# Mutations in a nanobody designed against an antibiotic biosynthesis monooxygenase

The target is an antibiotic biosynthesis monooxygenase from Xanthomonadaceae.

Target sequence: MYGLIGSFKAAAEQREALLAILLENVSGMPGCLAYVVAEDPDDPDGIWITEVWDSADSHKASLAIPTVKDAIARAMPLIAGFGQRTETRPVGGLGLQAGA

Starting nanobody, numbered sequentially along the chain: QVQLQESGGGLVQPGGSLRLSCAASGFTFDVLYMSWVRQAPGEGREWVSSIDVDDGTTFYAKSVKGRFTIARDNVKNTLYLLMDSLKSDDTAVYYCAKLSLEKGFLSLSWGQGTQVTVSS

The predicted pose of the binder on its target:
């Protein structure tokens, strides 16, 4: 399994709009086992995303999906900056979807 | 350091044309998109157009489709925006942007912007 934990900031007053875009296509991505989008309670512009994939290749392949490409293009102007980012090697947990 | 330098902005009459350029240096591999984004006075940033660096596929916002053309010269490492049929609504600072994948995370770099003013 391949894990990503990252934070970034929305442009001022754009967090709600950015969250909506991030949640558009979270289901049905091949190889995605978990995709959790969260607000940072201490930063009104802060967003955290926690991801688990069956492989790094599945994650990279998701970036080529046409609906994902469209979402990324629309999200770009709403991002003000990036924060902490960590790759992980997940070993299991509750809430992981079975691969289809 | 990554450097994105926009040029080609200016004052133009409605219905006119401009070509914006963005010279890019310090590229990393795994660039996904190069893009144009604009910001009108007192407004948020608006995505205009992107080009997929790998396969050359182009994408446009509905507000500019059919009027603007994004292109990339791989030899000169330069991004272009050809703007035709300009309207007053197109008045904005235009930014060049680069979206890359670094260790599974997206990374976004911006230029300084070039002013486009459409006014009679």
């Amino acid at each position: 399994m391949y894990g990503l934990i990252g934070s970034f900031k929305a442009a001022a007053e754009q967090r709600e709009a950015l969250l909506a875009i991030l949640l558009e296509n979270v289901s049905g991505m091949p190889g995605c086992l978990a995709y959790v989008v969260a607000e940072d309670p201490d930063d009104p512009d802060g967003i955290w995303i926690t991801e688990v994939w069956d492989s790094a290749d599945s994650h990279k392949a998701s970036l080529a999906i046409p609906t994902v490409k469209d979402a990324i293009a629309r999200a770009m102007p709403l991002i003000a900056g990036f924060g902490q980012r960590t790759e992980t090697r997940p070993v299991g947990g509750l809430g992981l979807q079975a691969g289809a | 350091q990554v450097q994105l330098q926009e040029s080609g902005g200016g004052l133009v009459q409605p219905g006119g044309s401009l070509r914006l350029s963005c010279a890019a240096s310090g590229f990393t591999f795994d660039v996904l998109y190069m893009s144009w984004v604009r910001q009108a006075p007192g407004e948020g940033r608006e995505w205009v157009s992107s080009i997929d660096v790998d396969d050359g596929t182009t994408f446009y916002a509905k507000s500019v489709k059919g009027r603007f053309t994004i292109a990339r010269d791989n030899v000169k490492n330069t991004l272009y925006l050809l703007m035709d049929s300009l309207k007053s609504d197109d008045t904005a600072v235009y930014y060049c942007a680069k979206l890359s994948l670094e260790k599974g995370f997206l990374s976004l770099s911006w230029g300084q912007g070039t002013q486009v003013t459409v006014s009679s």

All structures and binding effects described here are computed predictions rather than laboratory measurements.

## Trp105

For tryptophan in place of Phe105, in the nanobody's CDR3 loop, the model expects binding to fall. In the starting design, which remains the reference, phenylalanine lies against target Leu4, Ile5, Arg85 and Thr86. The mutant cannot be placed reliably, perhaps because the larger ring fits this patch poorly.

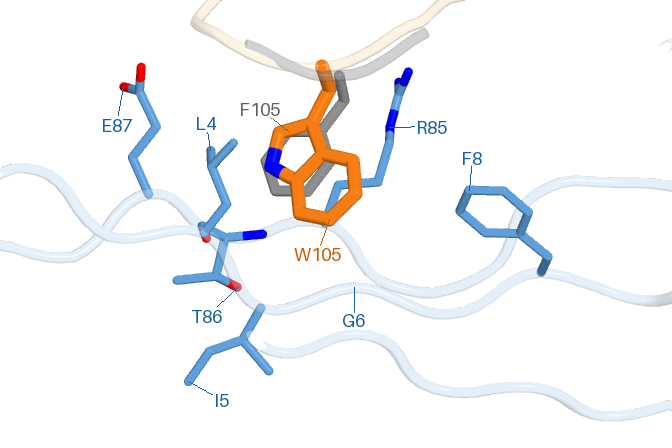
Tryptophan (new, orange) in place of Phe105 (old, gray), beside target residues (blue) including Leu4, Arg85 and Thr86. Only one of the repeated predictions is pictured each time, with dashes for its possible hydrogen bonds; the description keeps to bonds found in a majority of the models.

## Arg50, Ile104 and Arg106

With arginine in place of Ser50, isoleucine in place of Gly104 and arginine in place of Leu106, the predicted interface is far worse than the reference's. In the reference, CDR2's Ser50 and CDR3's Gly104 only graze the target, while the Leu106 backbone hydrogen-bonds to target Arg85. No dependable complex emerges. Added bulk or positive charge could be responsible.

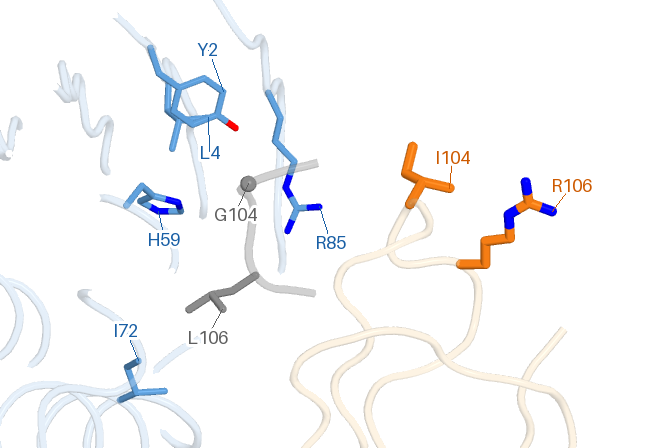
Isoleucine in place of Gly104 and arginine in place of Leu106, overlaid on the reference pose near target Tyr2, Leu4 and Arg85.

## Glu52, Tyr59 and Met105

Glutamate in place of Asp52, tyrosine in place of Phe59 and methionine in place of Phe105 together weaken predicted binding. In CDR2, Glu52 preserves the salt bridge to target Lys69, but Tyr59 loses most of the packing there. Met105 keeps target Leu4 and Arg85 while releasing Ile5 and Thr86. Either loss may matter.

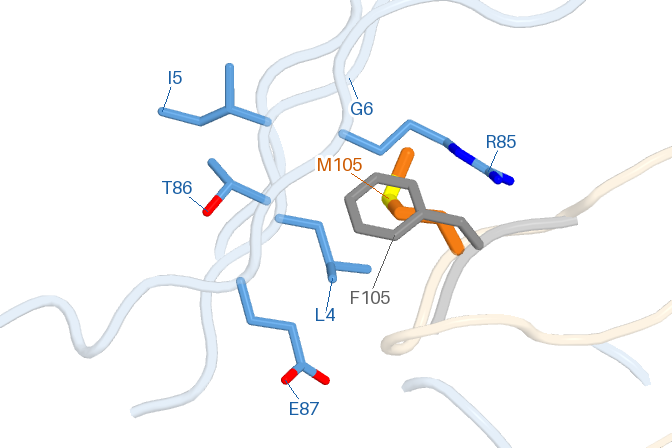
Methionine in place of Phe105, near target Leu4, Ile5, Arg85 and Thr86.

## Leu105

Leucine in place of Phe105 is expected to weaken the complex. The mutant has no reliable binding arrangement, which suggests that hydrophobicity alone does not reproduce the phenyl ring's fit against the target strands.

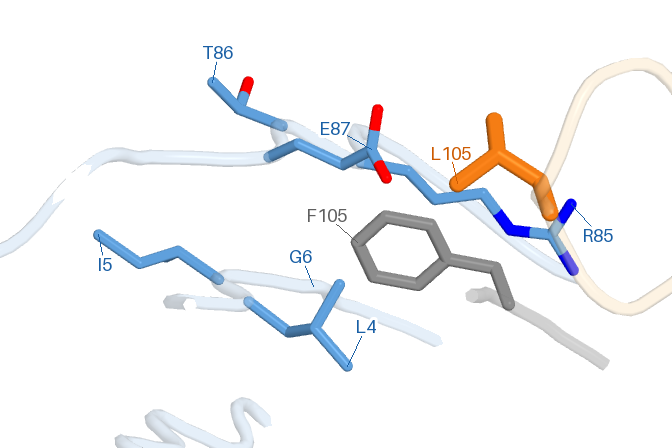
Leucine in place of Phe105, overlaid on the reference pose near target Leu4, Arg85 and Thr86.

## Val101 and Leu107

For valine in place of Leu101 and leucine in place of Ser107, both in CDR3, the model expects binding to fall. Leu101 rests on target Lys60 and Leu63, whereas the shorter valine scarcely reaches Leu63. Leu107 stays as peripheral as serine. The lost reach may outweigh new packing by nanobody Leu32 and Leu99.

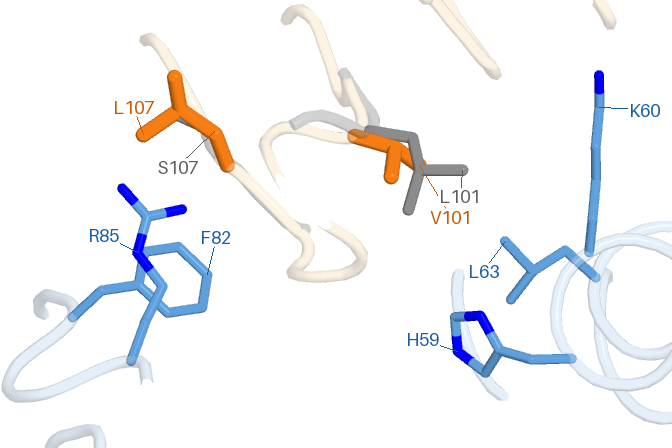
Valine in place of Leu101 and leucine in place of Ser107, near target Lys60, Leu63, Phe82 and Arg85.

## Leu59 and Thr104

With leucine in place of Phe59 and threonine in place of Gly104, the modelled interface roughly equals that of the reference, which is retained. Unlike glycine, Thr104 hydrogen-bonds to target Tyr2 and Glu87, but Leu59 only brushes target Lys69, where phenylalanine packs. Gains and losses may cancel.

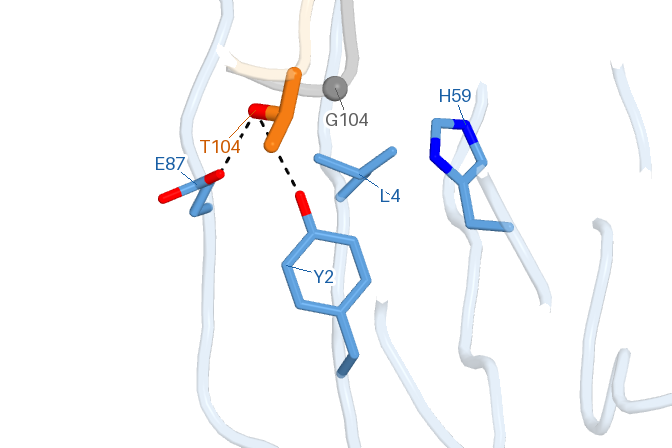
Threonine in place of Gly104, near target Tyr2 and Glu87.

## Leu33

Leucine in place of Tyr33, in CDR1, improves predicted binding, and this mutant becomes the reference. Tyrosine lies against Lys69 and Ile72 on a target helix, while leucine meets Ala73. Nanobody Asp30 gains a salt bridge to target Lys60, and Leu32 and Val37 reach target Leu63 and Pro77, respectively. The smaller side chain may let the surrounding surface settle closer.

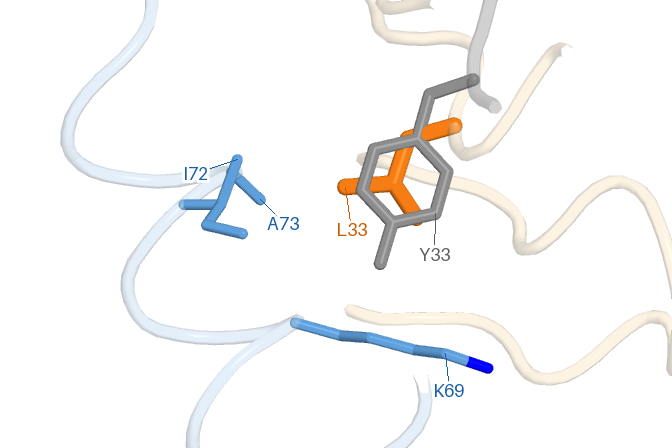
Leucine in place of Tyr33, near target Lys69, Ile72 and Ala73.

## Met99 and Thr105

Methionine in place of Leu99 and threonine in place of Phe105 are expected to leave the complex about as stable, so neither is kept. In CDR3, Met99 adds target Phe82 to leucine's contacts with Ile72 and Met76, while Thr105 retains only target Arg85. The added packing and a new hydrogen bond from the Gly104 backbone to Arg85 may compensate for the missing ring.

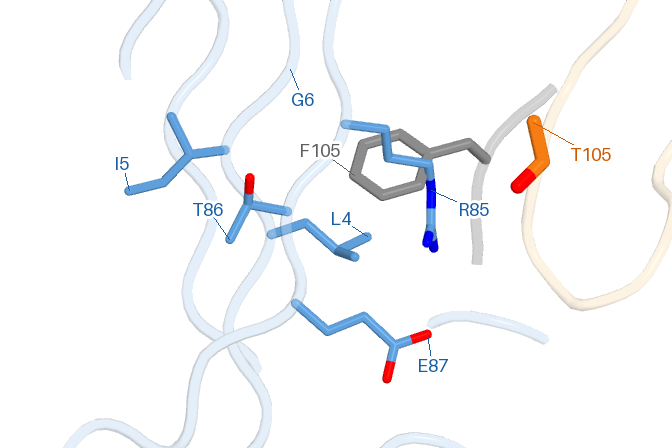
Threonine in place of Phe105, near target Leu4, Arg85 and Thr86.

## Ser32, Asn33 and Asp108

With serine in place of Leu32, asparagine in place of Leu33 and aspartate in place of Leu108, the predicted interface is far worse than the reference's. These leucines cover target Leu63, Ala73, Met76 and Phe82, and without them the model finds no convincing placement. Polar side chains probably suit this nonpolar surface poorly, since burying them requires shedding water.

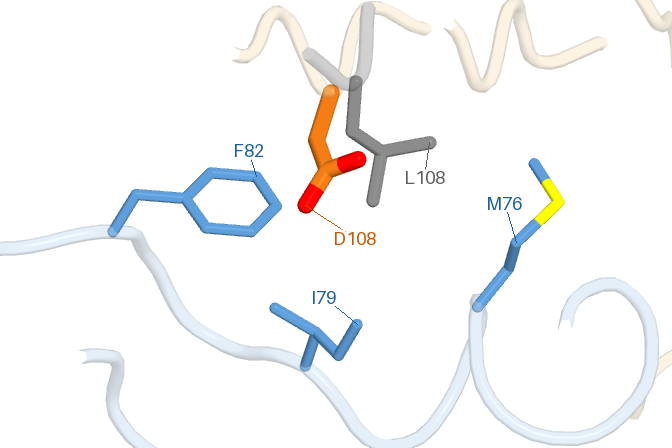
Aspartate in place of Leu108, overlaid on the reference pose near target Met76, Ile79 and Phe82.

## Thr35, Arg105 and Trp107

Threonine in place of Ser35, arginine in place of Phe105 and tryptophan in place of Ser107 weaken computed binding. In CDR1, Thr35 still meets target Met76. Arg105, however, gives up the ring's packing and only skims the like-charged target Arg85, while Trp107 finds no lasting partner. Position 105 is a plausible cause, though it is not isolated.

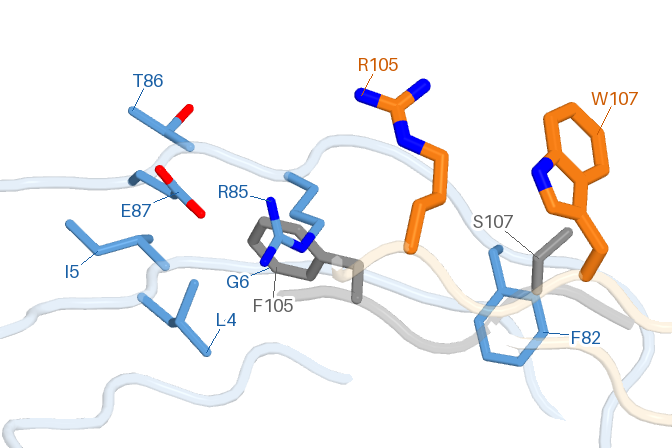
Arginine in place of Phe105 and tryptophan in place of Ser107, near target Leu4, Phe82 and Arg85.

## Gly35, Ser52 and Tyr108

Glycine in place of Ser35, serine in place of Asp52 and tyrosine in place of Leu108 are expected to weaken the complex. Position 35 and framework Trp110 both lose target Met76. Ser52 trades a salt bridge with target Lys69 for a hydrogen bond, although nanobody Asp54 forms a replacement bridge. Tyr108 adds packing against target Ile79 and a hydrogen bond to its backbone, apparently too little to compensate.

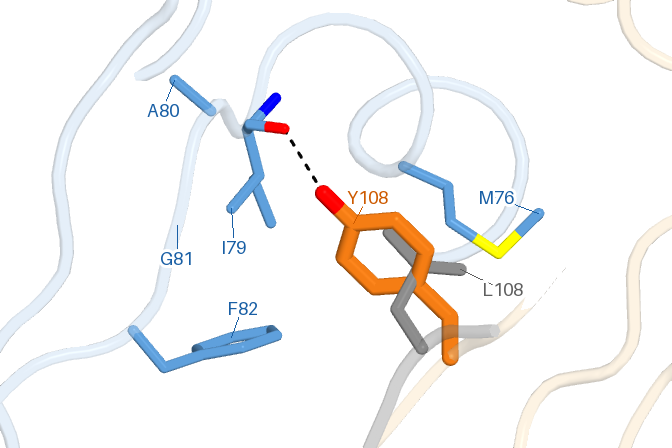
Tyrosine in place of Leu108, near target Met76, Ile79 and Phe82.

## Gly103 and Pro104

Glycine in place of Lys103 and proline in place of Gly104 are expected to strengthen the complex, and both enter the reference. The original residues touch the target only lightly. Gly103 makes no stable contact, but Pro104 sits against target Leu4 and Glu87 and may stiffen CDR3. The pair prevails even though nanobody Asp30 and Asp55 lose their salt bridges.

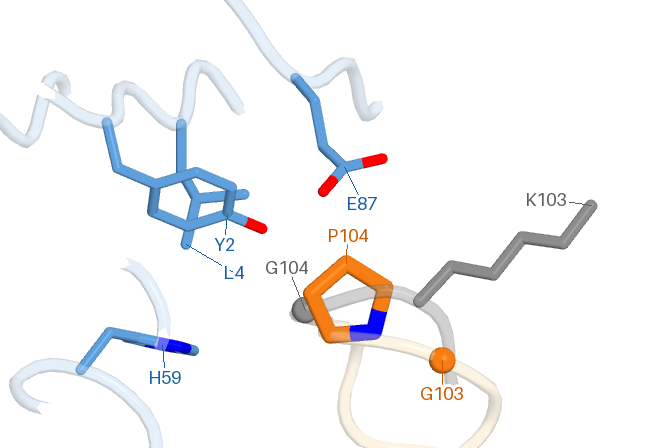
Glycine in place of Lys103 and proline in place of Gly104, near target Tyr2, Leu4 and Glu87.

## Met35 and Asn104

For methionine in place of Ser35 and asparagine in place of Pro104, the model expects binding to fall. Asn104 hydrogen-bonds to target Glu87 but leaves Leu4. Met35 contacts target Ala73 instead of Met76, and framework Trp47 and Trp110 lose target Pro77 and Met76, respectively. Lost nonpolar packing may outweigh the new bond.

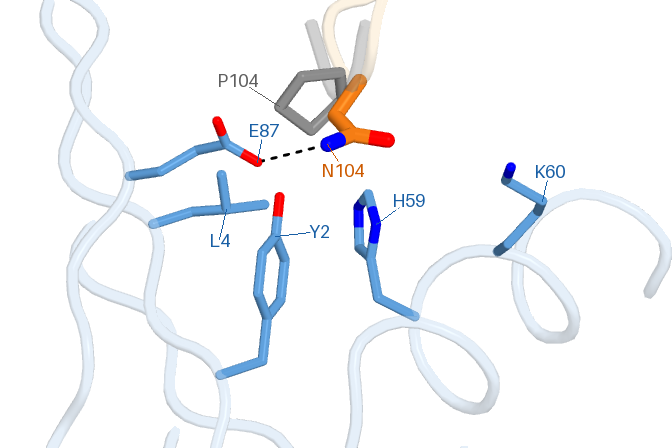
Asparagine in place of Pro104, near target Leu4 and Glu87.

## Gly97, Phe106 and Tyr108

With glycine in place of Ala97, phenylalanine in place of Leu106 and tyrosine in place of Leu108, the computed interface is far worse than the reference's. Gly97 loses a faint contact with target Met76, and Tyr108 again hydrogen-bonds to target Ile79. Phe106 meets target Leu63 and forfeits the backbone bond to Arg85, suggesting that the mutations together displace CDR3.

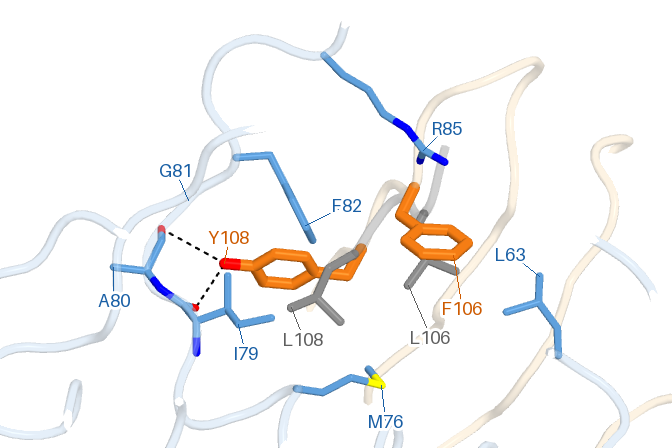
Phenylalanine in place of Leu106 and tyrosine in place of Leu108, near target Leu63, Ile79 and Arg85.

## Leu52 and Leu105

Leucine in place of both Asp52 and Phe105 greatly weakens predicted binding. No trustworthy arrangement is found. Leu105 alone is unfavorable in the starting design, and removing the charge that pairs with target Lys69 probably compounds the loss of the ring.

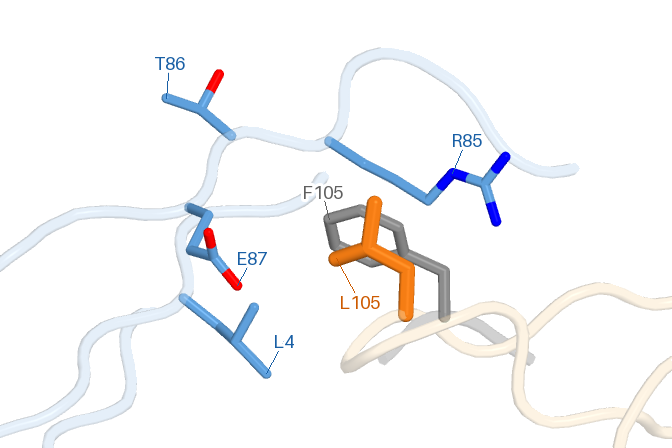
Leucine in place of Phe105, near target Leu4, Arg85 and Thr86.

## Thr31, Trp53 and Asp100

Threonine in place of Val31, tryptophan in place of Val53 and aspartate in place of Ser100, one in each CDR, are expected to strengthen the complex, and all join the reference. None contacts the target steadily, before or after. Nanobody Asp55 and Phe59 engage target Lys69, while nanobody Arg45 and Leu99 lose some packing. The contacts do not clearly explain the gain.

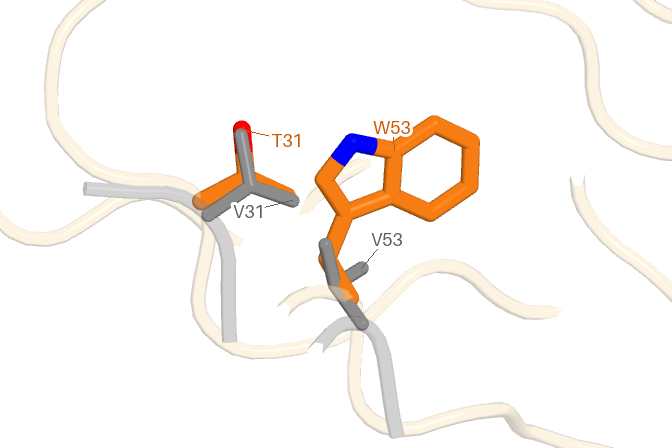
Threonine in place of Val31 and tryptophan in place of Val53, with no target residue close enough to draw.

## Leu97 and His98

For leucine in place of Ala97 and histidine in place of Lys98, at the base of CDR3, the model expects binding to hold, and the reference stands. Leu97 turns a glancing contact with target Met76 into packing, while His98 remains marginal like lysine. The extra packing brings no evident net benefit.

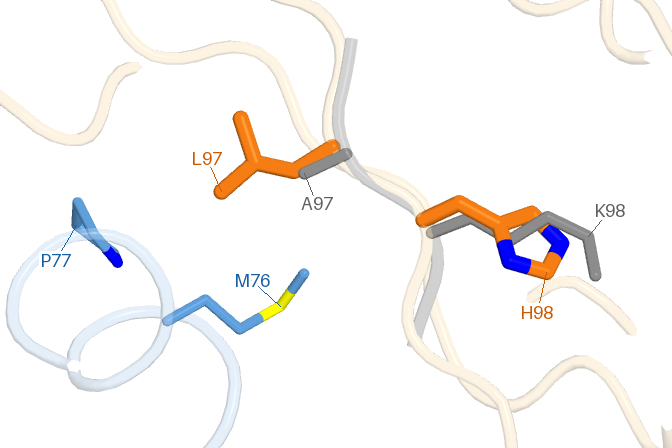
Leucine in place of Ala97 and histidine in place of Lys98, near target Met76 and Pro77.

## The final design and what the predictions favor

The best design carries Thr31, Leu33, Trp53, Asp100, Gly103 and Pro104. It is predicted to bind far better than the starting nanobody, with a confidently modelled interface.

Final sequence: QVQLQESGGGLVQPGGSLRLSCAASGFTFDTLLMSWVRQAPGEGREWVSSIDWDDGTTFYAKSVKGRFTIARDNVKNTLYLLMDSLKSDDTAVYYCAKLDLEGPFLSLSWGQGTQVTVSS

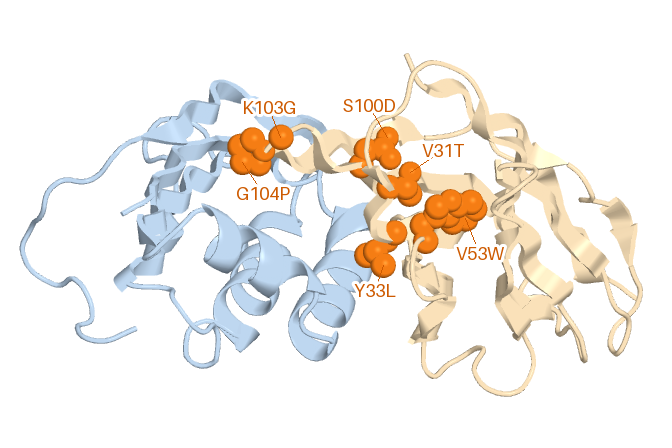
The final complex, with the target pale blue, the nanobody pale orange and side chains differing from the start as orange spheres.

Along the target's helical surface at Ile72, Ala73, Met76 and Pro77, the predictions favor a largely nonpolar nanobody face: Leu33, Val37, Trp47, Leu99, Leu108 and Trp110, with a small Ser35. Target Lys69 is best served by acidic residues at nanobody positions 52 and 55 and by the Phe59 ring, while target Leu63 suits the reach of Leu101. Against the target strands, the preferred CDR3 has proline at 104 following glycine, phenylalanine at 105, and Leu106 with its backbone bonded to target Arg85.

The predictions disfavor replacing Phe105, although threonine is tolerated alongside Met99. On the evidence of combined mutations only, they also argue against removing the charge at 52, making the interface leucines polar, and placing bulkier residues at 106 or 108.